# Reading substitutions in a nanobody against a DUF4352 domain

The target is a DUF4352 domain-containing protein from Eubacteriales, and the binder is a 126-residue nanobody. All structures and binding effects here are computed, not measured.

Target sequence: MLEKVGFELGEKKYVCISVRSTNGKPFDVTSAKYVLRNGEQEENLGTCEIMQKSDTETLLSALIQPMIKGGSYTLEFTYEIPPEILKHEVRIYVS

Starting nanobody: QVQLVESGGGLVQAGGSLRLSCAASGNIFSIFSGGWYRQTPGSQRELVATINMFSRLGAGNTNYVDSVKGRFTISGDNAKNTVYLQMSSLKPEDTAVYYCNLGAFANTSLDSDDYWGQGTQVTVSS

Structure prediction before any mutation:
């Protein structure tokens, strides 16, 4: 199931994902970045804000402001929990 | 569903101290920013202090209005979804209703929103 977040055109707000340990062991996200795409076009990219809620849960947040109404937006997070490089995608729609 | 509970206000003599607390309850997943504002009758709500709690290693960035620098300290506890305002060396002109504001993610939402408290009275007598 793909996650979806709605924006009004020109709205600027954070979108987050929660990274959780499935085995109860502590982990550390050493880097995180995001790309906001409309179709194949990269509209915005940057480094995520990283906020550790607990030893087993970390939030990755991207501040975005999609500028095209009705676009085919995706927000892709890429983050590292060494040795793994992980990705997560959120659908964005703009009304 | 989301409620902000402000506490710690009251009556205090000039030179005294108060600590305000603002705790988010209900369906809050995480807070990432906080602020305190104050208002007297007939005036606009004035920014007092803000804190940005996005951090890999701890405390976030703070800002203060000039009139409270060195006397007030804002802090946050993300584990408790709570923001504090430590007020020292209070003056009669600090008398106002103090409102907290939190930027947060609700449990059921990936996007952020902005929440306000109902206000707590601080009265500084001379």
């Amino acid at each position: 199931m793909l996650e979806k977040v709605g924006f009004e055109l020109g709205e600027k707000k954070y979108v987050c994902i929660s990274v959780r340990s499935t085995n109860g062991k502590p982990f550390d996200v050493t880097s995180a970045k995001y790309v906001l795409r409309n179709g194949e076009q990269e509209e915005n990219l940057g480094t995520c804000e990283i906020m550790q809620k607990s030893d087993t849960e970390t939030l990755l947040s991207a501040l975005i402001q999609p500028m095209i109404k009705g676009g085919s937006y995706t927000l892709e997070f890429t983050y590292e929990i060494p040795p793994e490089i992980l990705k997560h995608e959120v659908r964005i729609y703009v009304s | 569903q989301v409620q902000l509970v402000e506490s710690g206000g009251g009556l205090v003599q000039a030179g005294g101290s108060l600590r305000l607390s603002c705790a988010a309850s209900g369906n809050i997943f995480s807070i990432f920013s906080g602020g305190w504002y104050r208002q007297t009758p007939g005036s606009q709500r004035e920014l007092v202090a803000t804190i940005n709690m996005f951090s890999r290693l701890g405390a976030g960035n703070t800002n203060y209005v000039d009139s409270v620098k060195g006397r007030f300290t804002i802090s946050g506890d993300n584990a408790k979804n709570t923001v504090y305002l430590q007020m020292s060396s209070l003056k009669p002109e600090d008398t106002a209703v103090y409102y907290c504001n939190l930027g947060a993610f609700a449990n059921t939402s990936l996007d952020s929103d902005d929440y306000w408290g109902q206000g707590t009275q601080v009265t500084v007598s001379s």

Numbering runs sequentially along each chain, without an antibody numbering scheme, and substitutions always refer to the binder.

The starting design sits mainly against target strands. In CDR1, Phe29 rests on target Ser18 and Leu59, Ser30 on Lys53, and Phe32 on Tyr14 and Met51. Phe54 in CDR2 and Phe105 in CDR3 also meet target Tyr14. Further along CDR3, Leu110 and Ser112 pair backbone to backbone with target Cys16 and Tyr14, while Asp111 forms a salt bridge with target Lys13. This design is the current lead as the trials begin.

## Trial 1

Is the p.Phe32Met/p.Asp111Gln variant expected to bind more strongly?

Prediction: No, far more weakly. No reliable pose emerges. Methionine removes a ring from target Tyr14 and Met51, and neutral glutamine cannot keep the salt bridge to target Lys13. Either could matter.

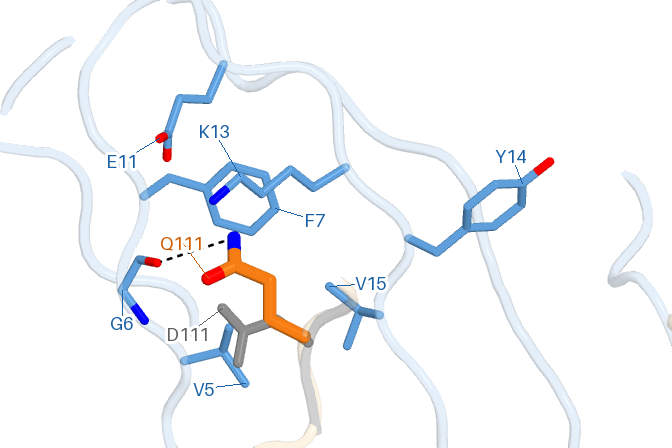
Close-up of p.Asp111Gln near target Val5 and Lys13, with the old side chain gray, the new one orange and target residues blue. Here and below, any dashes link polar atoms that lie close in one sampled model; only those that persist from model to model count as bonds in the text.

## Trial 2

Compared with the current lead, does p.Phe29Leu/p.Ser30Arg/p.Phe54Met improve binding?

Prediction: No, binding declines. Leu29 loses target Ser18, Met54 trades target Ser61 for Met51, and Arg30 moves from target Lys53 to Met51 and Leu59. Despite new contacts elsewhere, flexible chains may fill this surface less well than the rings did.

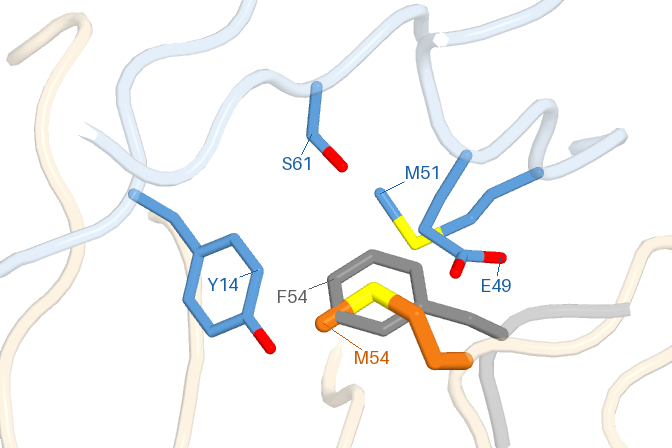
p.Phe54Met beside target Tyr14, Glu49, Met51 and Ser61.

## Trial 3

Does p.Arg56Ile/p.Ser112Val impair binding?

Prediction: Yes, severely. The complex cannot be placed with confidence. Arg56 only grazed target Ile50, but Ser112 hydrogen-bonded to the backbone of target Tyr14. Valine lacks serine's hydroxyl and may crowd that pairing.

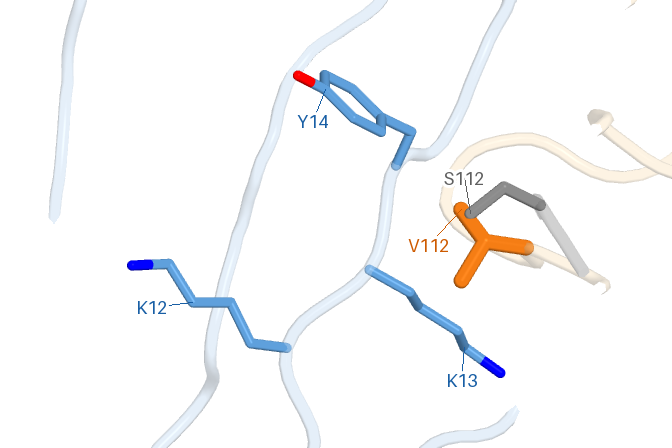
p.Ser112Val laid onto the earlier pose, near target Lys13 and Tyr14.

## Trial 4

Should p.Phe29Tyr/p.Ser55Thr/p.Leu57Gly bind more strongly?

Prediction: Yes, and it becomes the current lead. Tyr29 keeps the packing on target Leu59 and the backbone bond to Lys53, and now hydrogen-bonds to target Ser18 and Glu57. Its hydroxyl is the likeliest contributor, since Thr55 only brushes the target and Gly57 makes no lasting contact.

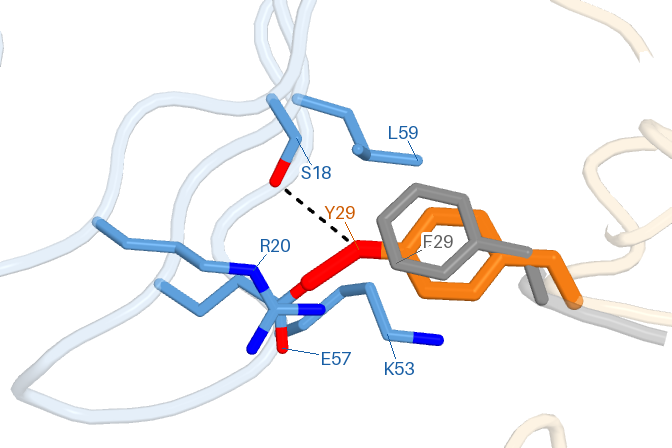
p.Phe29Tyr among target Ser18, Lys53, Glu57 and Leu59.

## Trial 5

Does p.Phe54Val/p.Ser112Arg improve on the current lead?

Prediction: No, binding falls sharply. There is no dependable pose. Valine is probably too short to span target Tyr14, Glu49 and Ser61 as Phe54 did, and arginine puts bulk where Ser112 fitted against the target backbone.

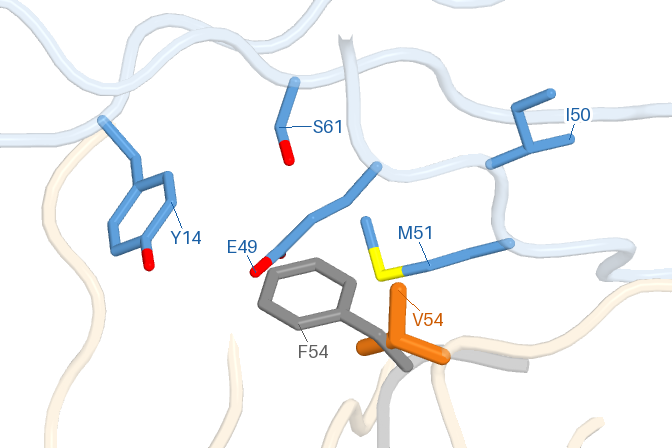
p.Phe54Val facing target Tyr14, Glu49 and Ser61.

## Trial 6

Does p.Tyr29Phe/p.Phe32Ile/p.Leu110Val weaken binding?

Prediction: Yes, greatly. The pose becomes uncertain. Position 29 loses its hydroxyl, position 32 its ring against target Tyr14, and position 110 some reach toward target Glu3, Val5 and Val90. The starting design held a pose with Phe29, so the reversion alone seems an unlikely cause.

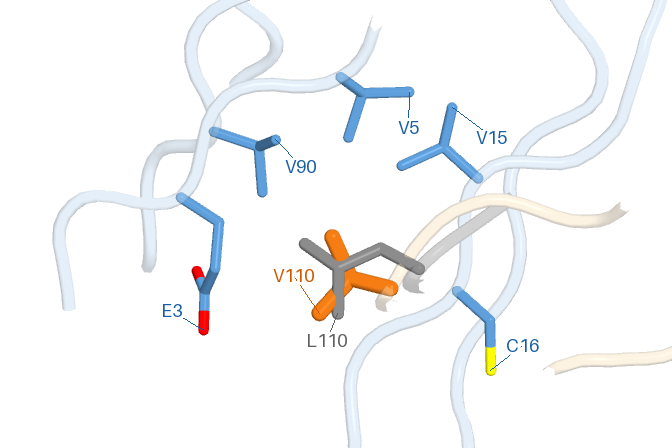
p.Leu110Val near target Glu3, Val5 and Val90.

## Trial 7

Is p.Ser30Val/p.Asp111Gly expected to bind more strongly?

Prediction: Yes, and both substitutions are carried forward. Val30 settles on target Met51, a hydrophobic partner that serine only skimmed, and Phe105 gains target Val15. Gly111 gives up the salt bridge to target Lys13, which therefore appears dispensable.

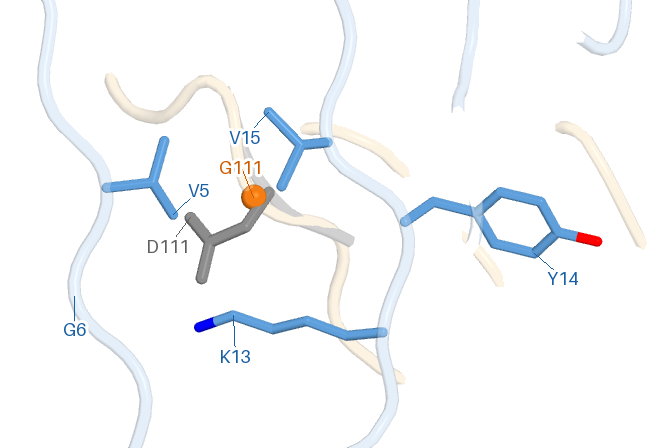
p.Asp111Gly beside target Val5, Lys13 and Tyr14.

## Trial 8

Set against the current lead, does p.Val30Leu/p.Phe32Gln improve binding?

Prediction: No, binding drops. Leu30 adds target Leu59 to its Met51 contact, and Gln32 stays on target Tyr14 while hydrogen-bonding to Glu49 and Ser61. However, Phe54 loses target Tyr14 and Tyr29 loses its bond to target Ser18. The new polar bonds may not repay that disruption.

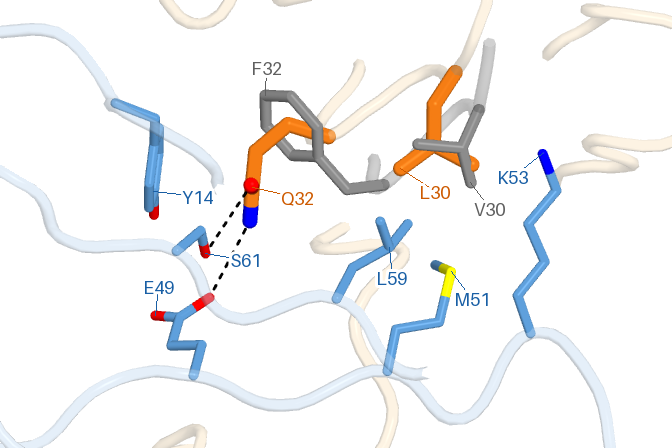
p.Phe32Gln and p.Val30Leu near target Tyr14, Glu49, Met51, Leu59 and Ser61.

## Trial 9

Does p.Ala104Val/p.Ala106Leu impair binding?

Prediction: No, it improves binding and becomes the current lead. Neither position touches the target steadily before or after, so contacts do not explain the gain. The larger side chains might support CDR3 around Phe105.

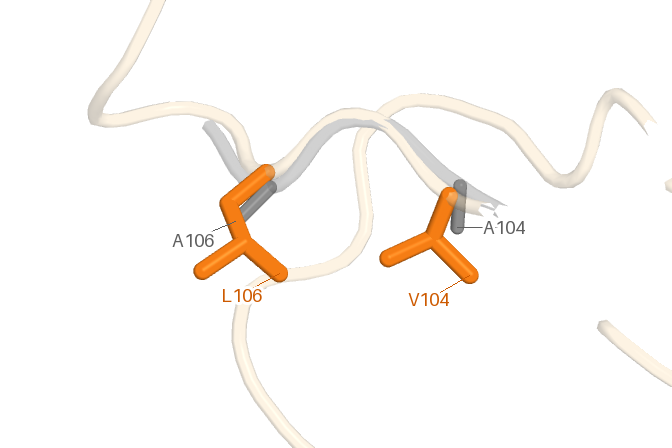
p.Ala104Val and p.Ala106Leu, with no target residue close enough to draw.

## Trial 10

Should p.Gly58Val/p.Leu110Asn bind more strongly?

Prediction: No, it appears comparable, and is not kept. Position 58 stays clear of the target. Asn110 loses the packing on target Glu3, Val5 and Val90, but keeps the backbone pairing with Cys16 and adds a hydrogen bond to that backbone, perhaps an even trade.

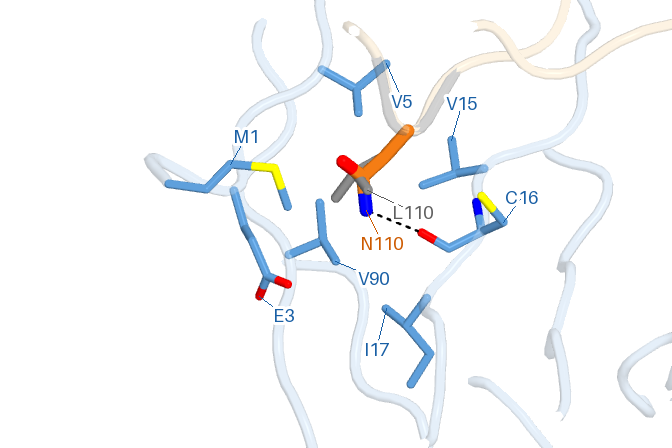
p.Leu110Asn near target Glu3, Val5, Cys16 and Val90.

## Trial 11

Does p.Phe54Thr/p.Thr55Asn bind better than the current lead?

Prediction: No, much worse. No convincing pose is found. In the lead, Phe54 covers target Tyr14, Glu49, Met51 and Ser61, and Thr55 pairs with the backbone of target Ile50. Asparagine could in principle keep that pairing, so the lost ring is the stronger suspect.

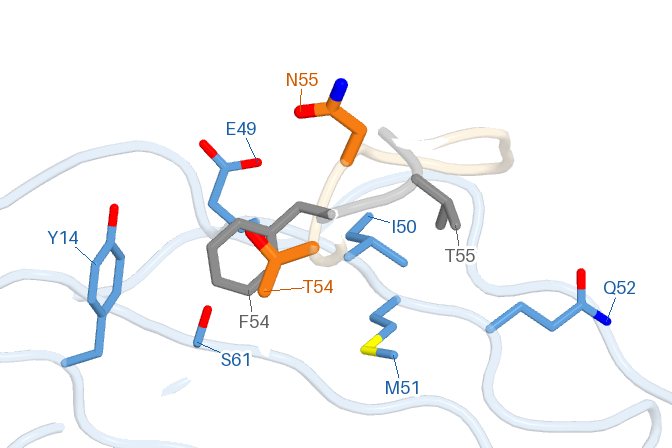
p.Phe54Thr and p.Thr55Asn near target Tyr14, Glu49, Ile50 and Met51.

## Trial 12

Does p.Phe54Arg/p.Leu110Tyr harm binding?

Prediction: Yes, badly. The binder finds no settled position. Arginine might pair with target Glu49, but is probably a poor substitute for a ring against Tyr14 and Met51. Tyr110 may also be too large beside target Val5 and Val90.

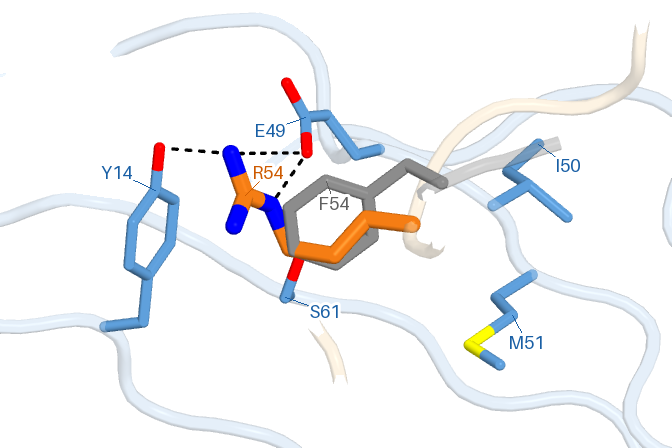
p.Phe54Arg beside target Tyr14, Glu49 and Met51.

## Trial 13

Is p.Gly57Asn/p.Gly111Leu expected to bind more strongly?

Prediction: No, about equally, so the lead stands. Position 57 remains out of contact. Leu111 lies against target Val5, Phe7 and Lys13, and binder Asp113 forms a salt bridge with that lysine, but Phe105 loses target Val15. These changes may cancel.

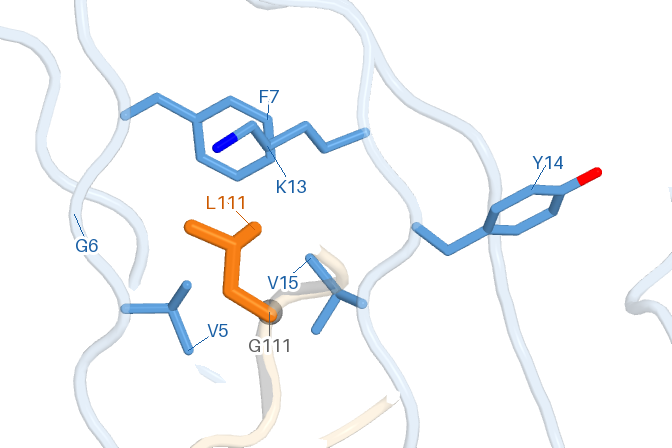
p.Gly111Leu near target Val5, Phe7 and Lys13.

## Trial 14

Relative to the current lead, does p.Phe32Tyr/p.Phe54Thr improve binding?

Prediction: No, it declines steeply. No trustworthy pose results. Tyr32 retains a ring that could meet target Tyr14, whereas Thr54 again removes one. That points toward position 54, although the added hydroxyl at 32 could also interfere.

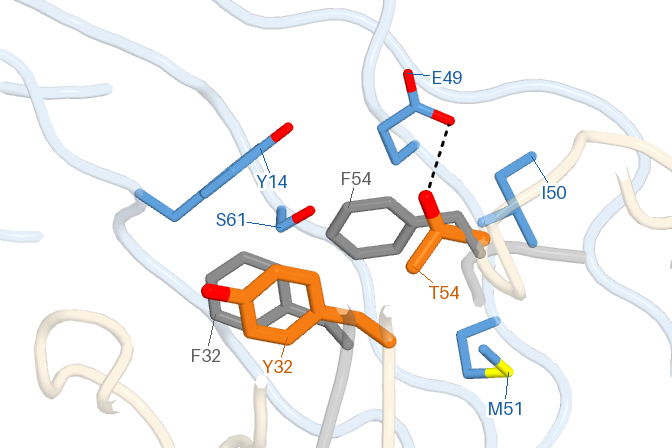
p.Phe54Thr and p.Phe32Tyr around target Tyr14, Glu49, Met51 and Ser61.

## Trial 15

Does p.Phe54Leu/p.Leu110Lys impair binding?

Prediction: Yes, heavily. Leu54 keeps target Glu49 and Met51 but loses Tyr14 and Ser61, suggesting that hydrophobicity alone is not enough. Lys110 loses the backbone pairing with target Cys16 and scarcely reaches Val5, while Phe105 leaves target Leu59.

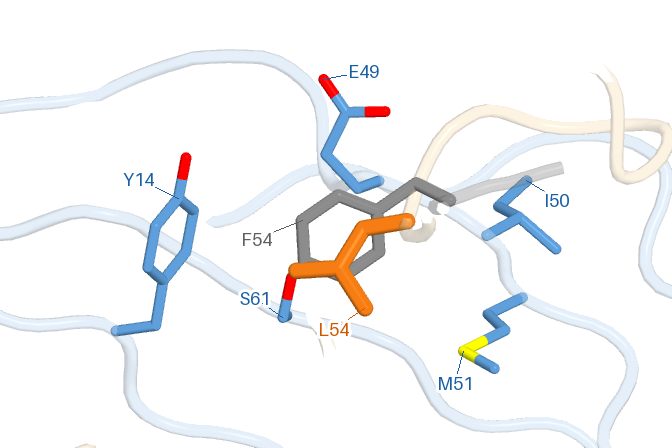
p.Phe54Leu near target Tyr14, Glu49, Met51 and Ser61.

## Trial 16

Should p.Val30Pro/p.Phe32Arg/p.Phe105Leu bind more strongly?

Prediction: No, far more weakly. The pose is unresolved. Target Tyr14 loses the rings of Phe32 and Phe105, the latter also having covered target Val15, Cys16 and Leu59. Proline may additionally distort CDR1 near target Met51.

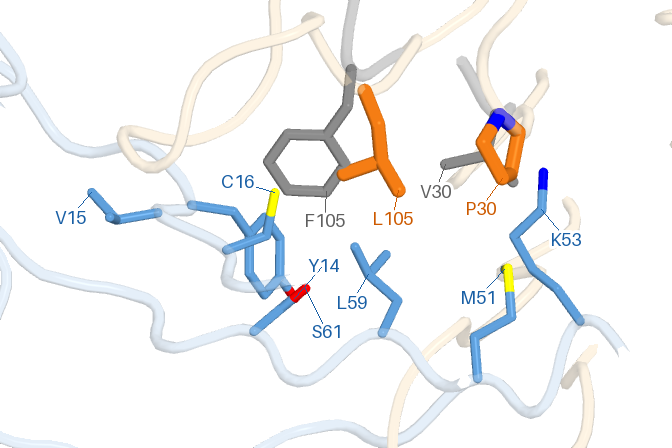
p.Phe105Leu and p.Val30Pro laid onto the earlier pose, near target Tyr14, Cys16, Met51 and Leu59.

## Trial 17

Does p.Tyr29Trp/p.Phe54Asn improve binding over the current lead?

Prediction: No, it is greatly reduced. No credible pose remains. Tryptophan lacks the hydroxyl that suited target Ser18 and Glu57, and small, polar asparagine probably leaves the surface under Phe54 poorly covered.

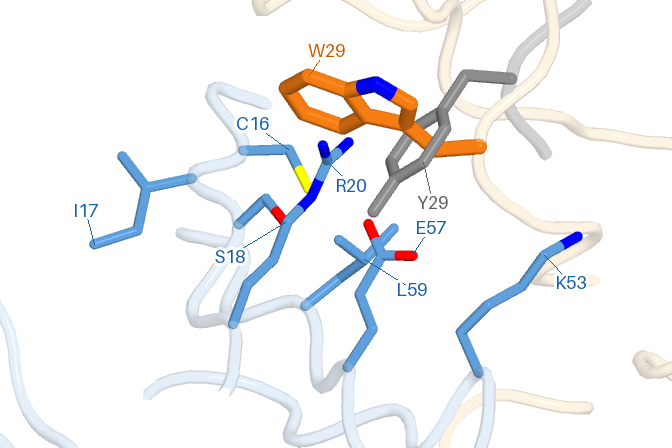
p.Tyr29Trp among target Ser18, Lys53, Glu57 and Leu59.

## The final design

The best design is the lead from trial 9, carrying p.Phe29Tyr/p.Ser30Val/p.Ser55Thr/p.Leu57Gly/p.Ala104Val/p.Ala106Leu/p.Asp111Gly. It is predicted to bind far better than the start, with moderate confidence in the modelled interface.

Final sequence: QVQLVESGGGLVQAGGSLRLSCAASGNIYVIFSGGWYRQTPGSQRELVATINMFTRGGAGNTNYVDSVKGRFTISGDNAKNTVYLQMSSLKPEDTAVYYCNLGVFLNTSLGSDDYWGQGTQVTVSS

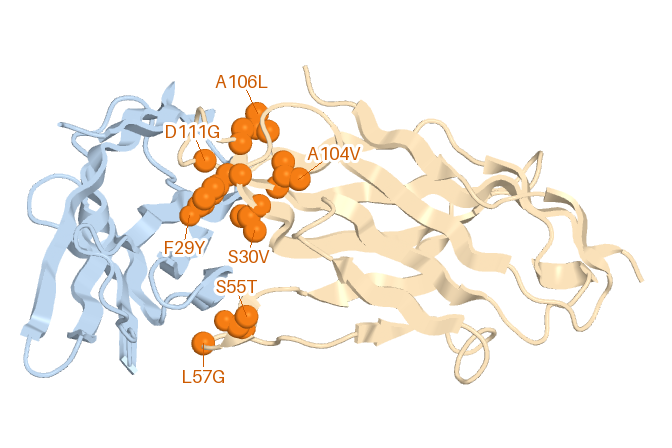
The final complex, with the target pale blue, the binder pale orange and side chains that differ from the start as orange spheres.

## What this target wants

The predictions favor aromatic rings around target Tyr14, supplied by binder Phe32, Phe54 and Phe105. They also favor tyrosine at 29, reaching target Ser18 and Glu57, and valine at 30 against target Met51. Because substitutions came in groups, each individual preference is an inference.

Backbone pairing holds both flanks. Binder Thr55 and Arg56 pair with target Ile50, and Arg56 also forms a salt bridge with target Asp28. In CDR3, small, polar Ser112 pairs with target Tyr14, and position 110 with Cys16, accepting leucine or asparagine. Position 111 needs no negative charge, and the favored valine at 104 and leucine at 106 make no steady target contact.

The predictions argue against replacing Phe54 or Phe32, enlarging Ser112, or putting valine, tyrosine or lysine at 110. They also discourage adding hydrogen bonds at the expense of the aromatic packing on target Tyr14.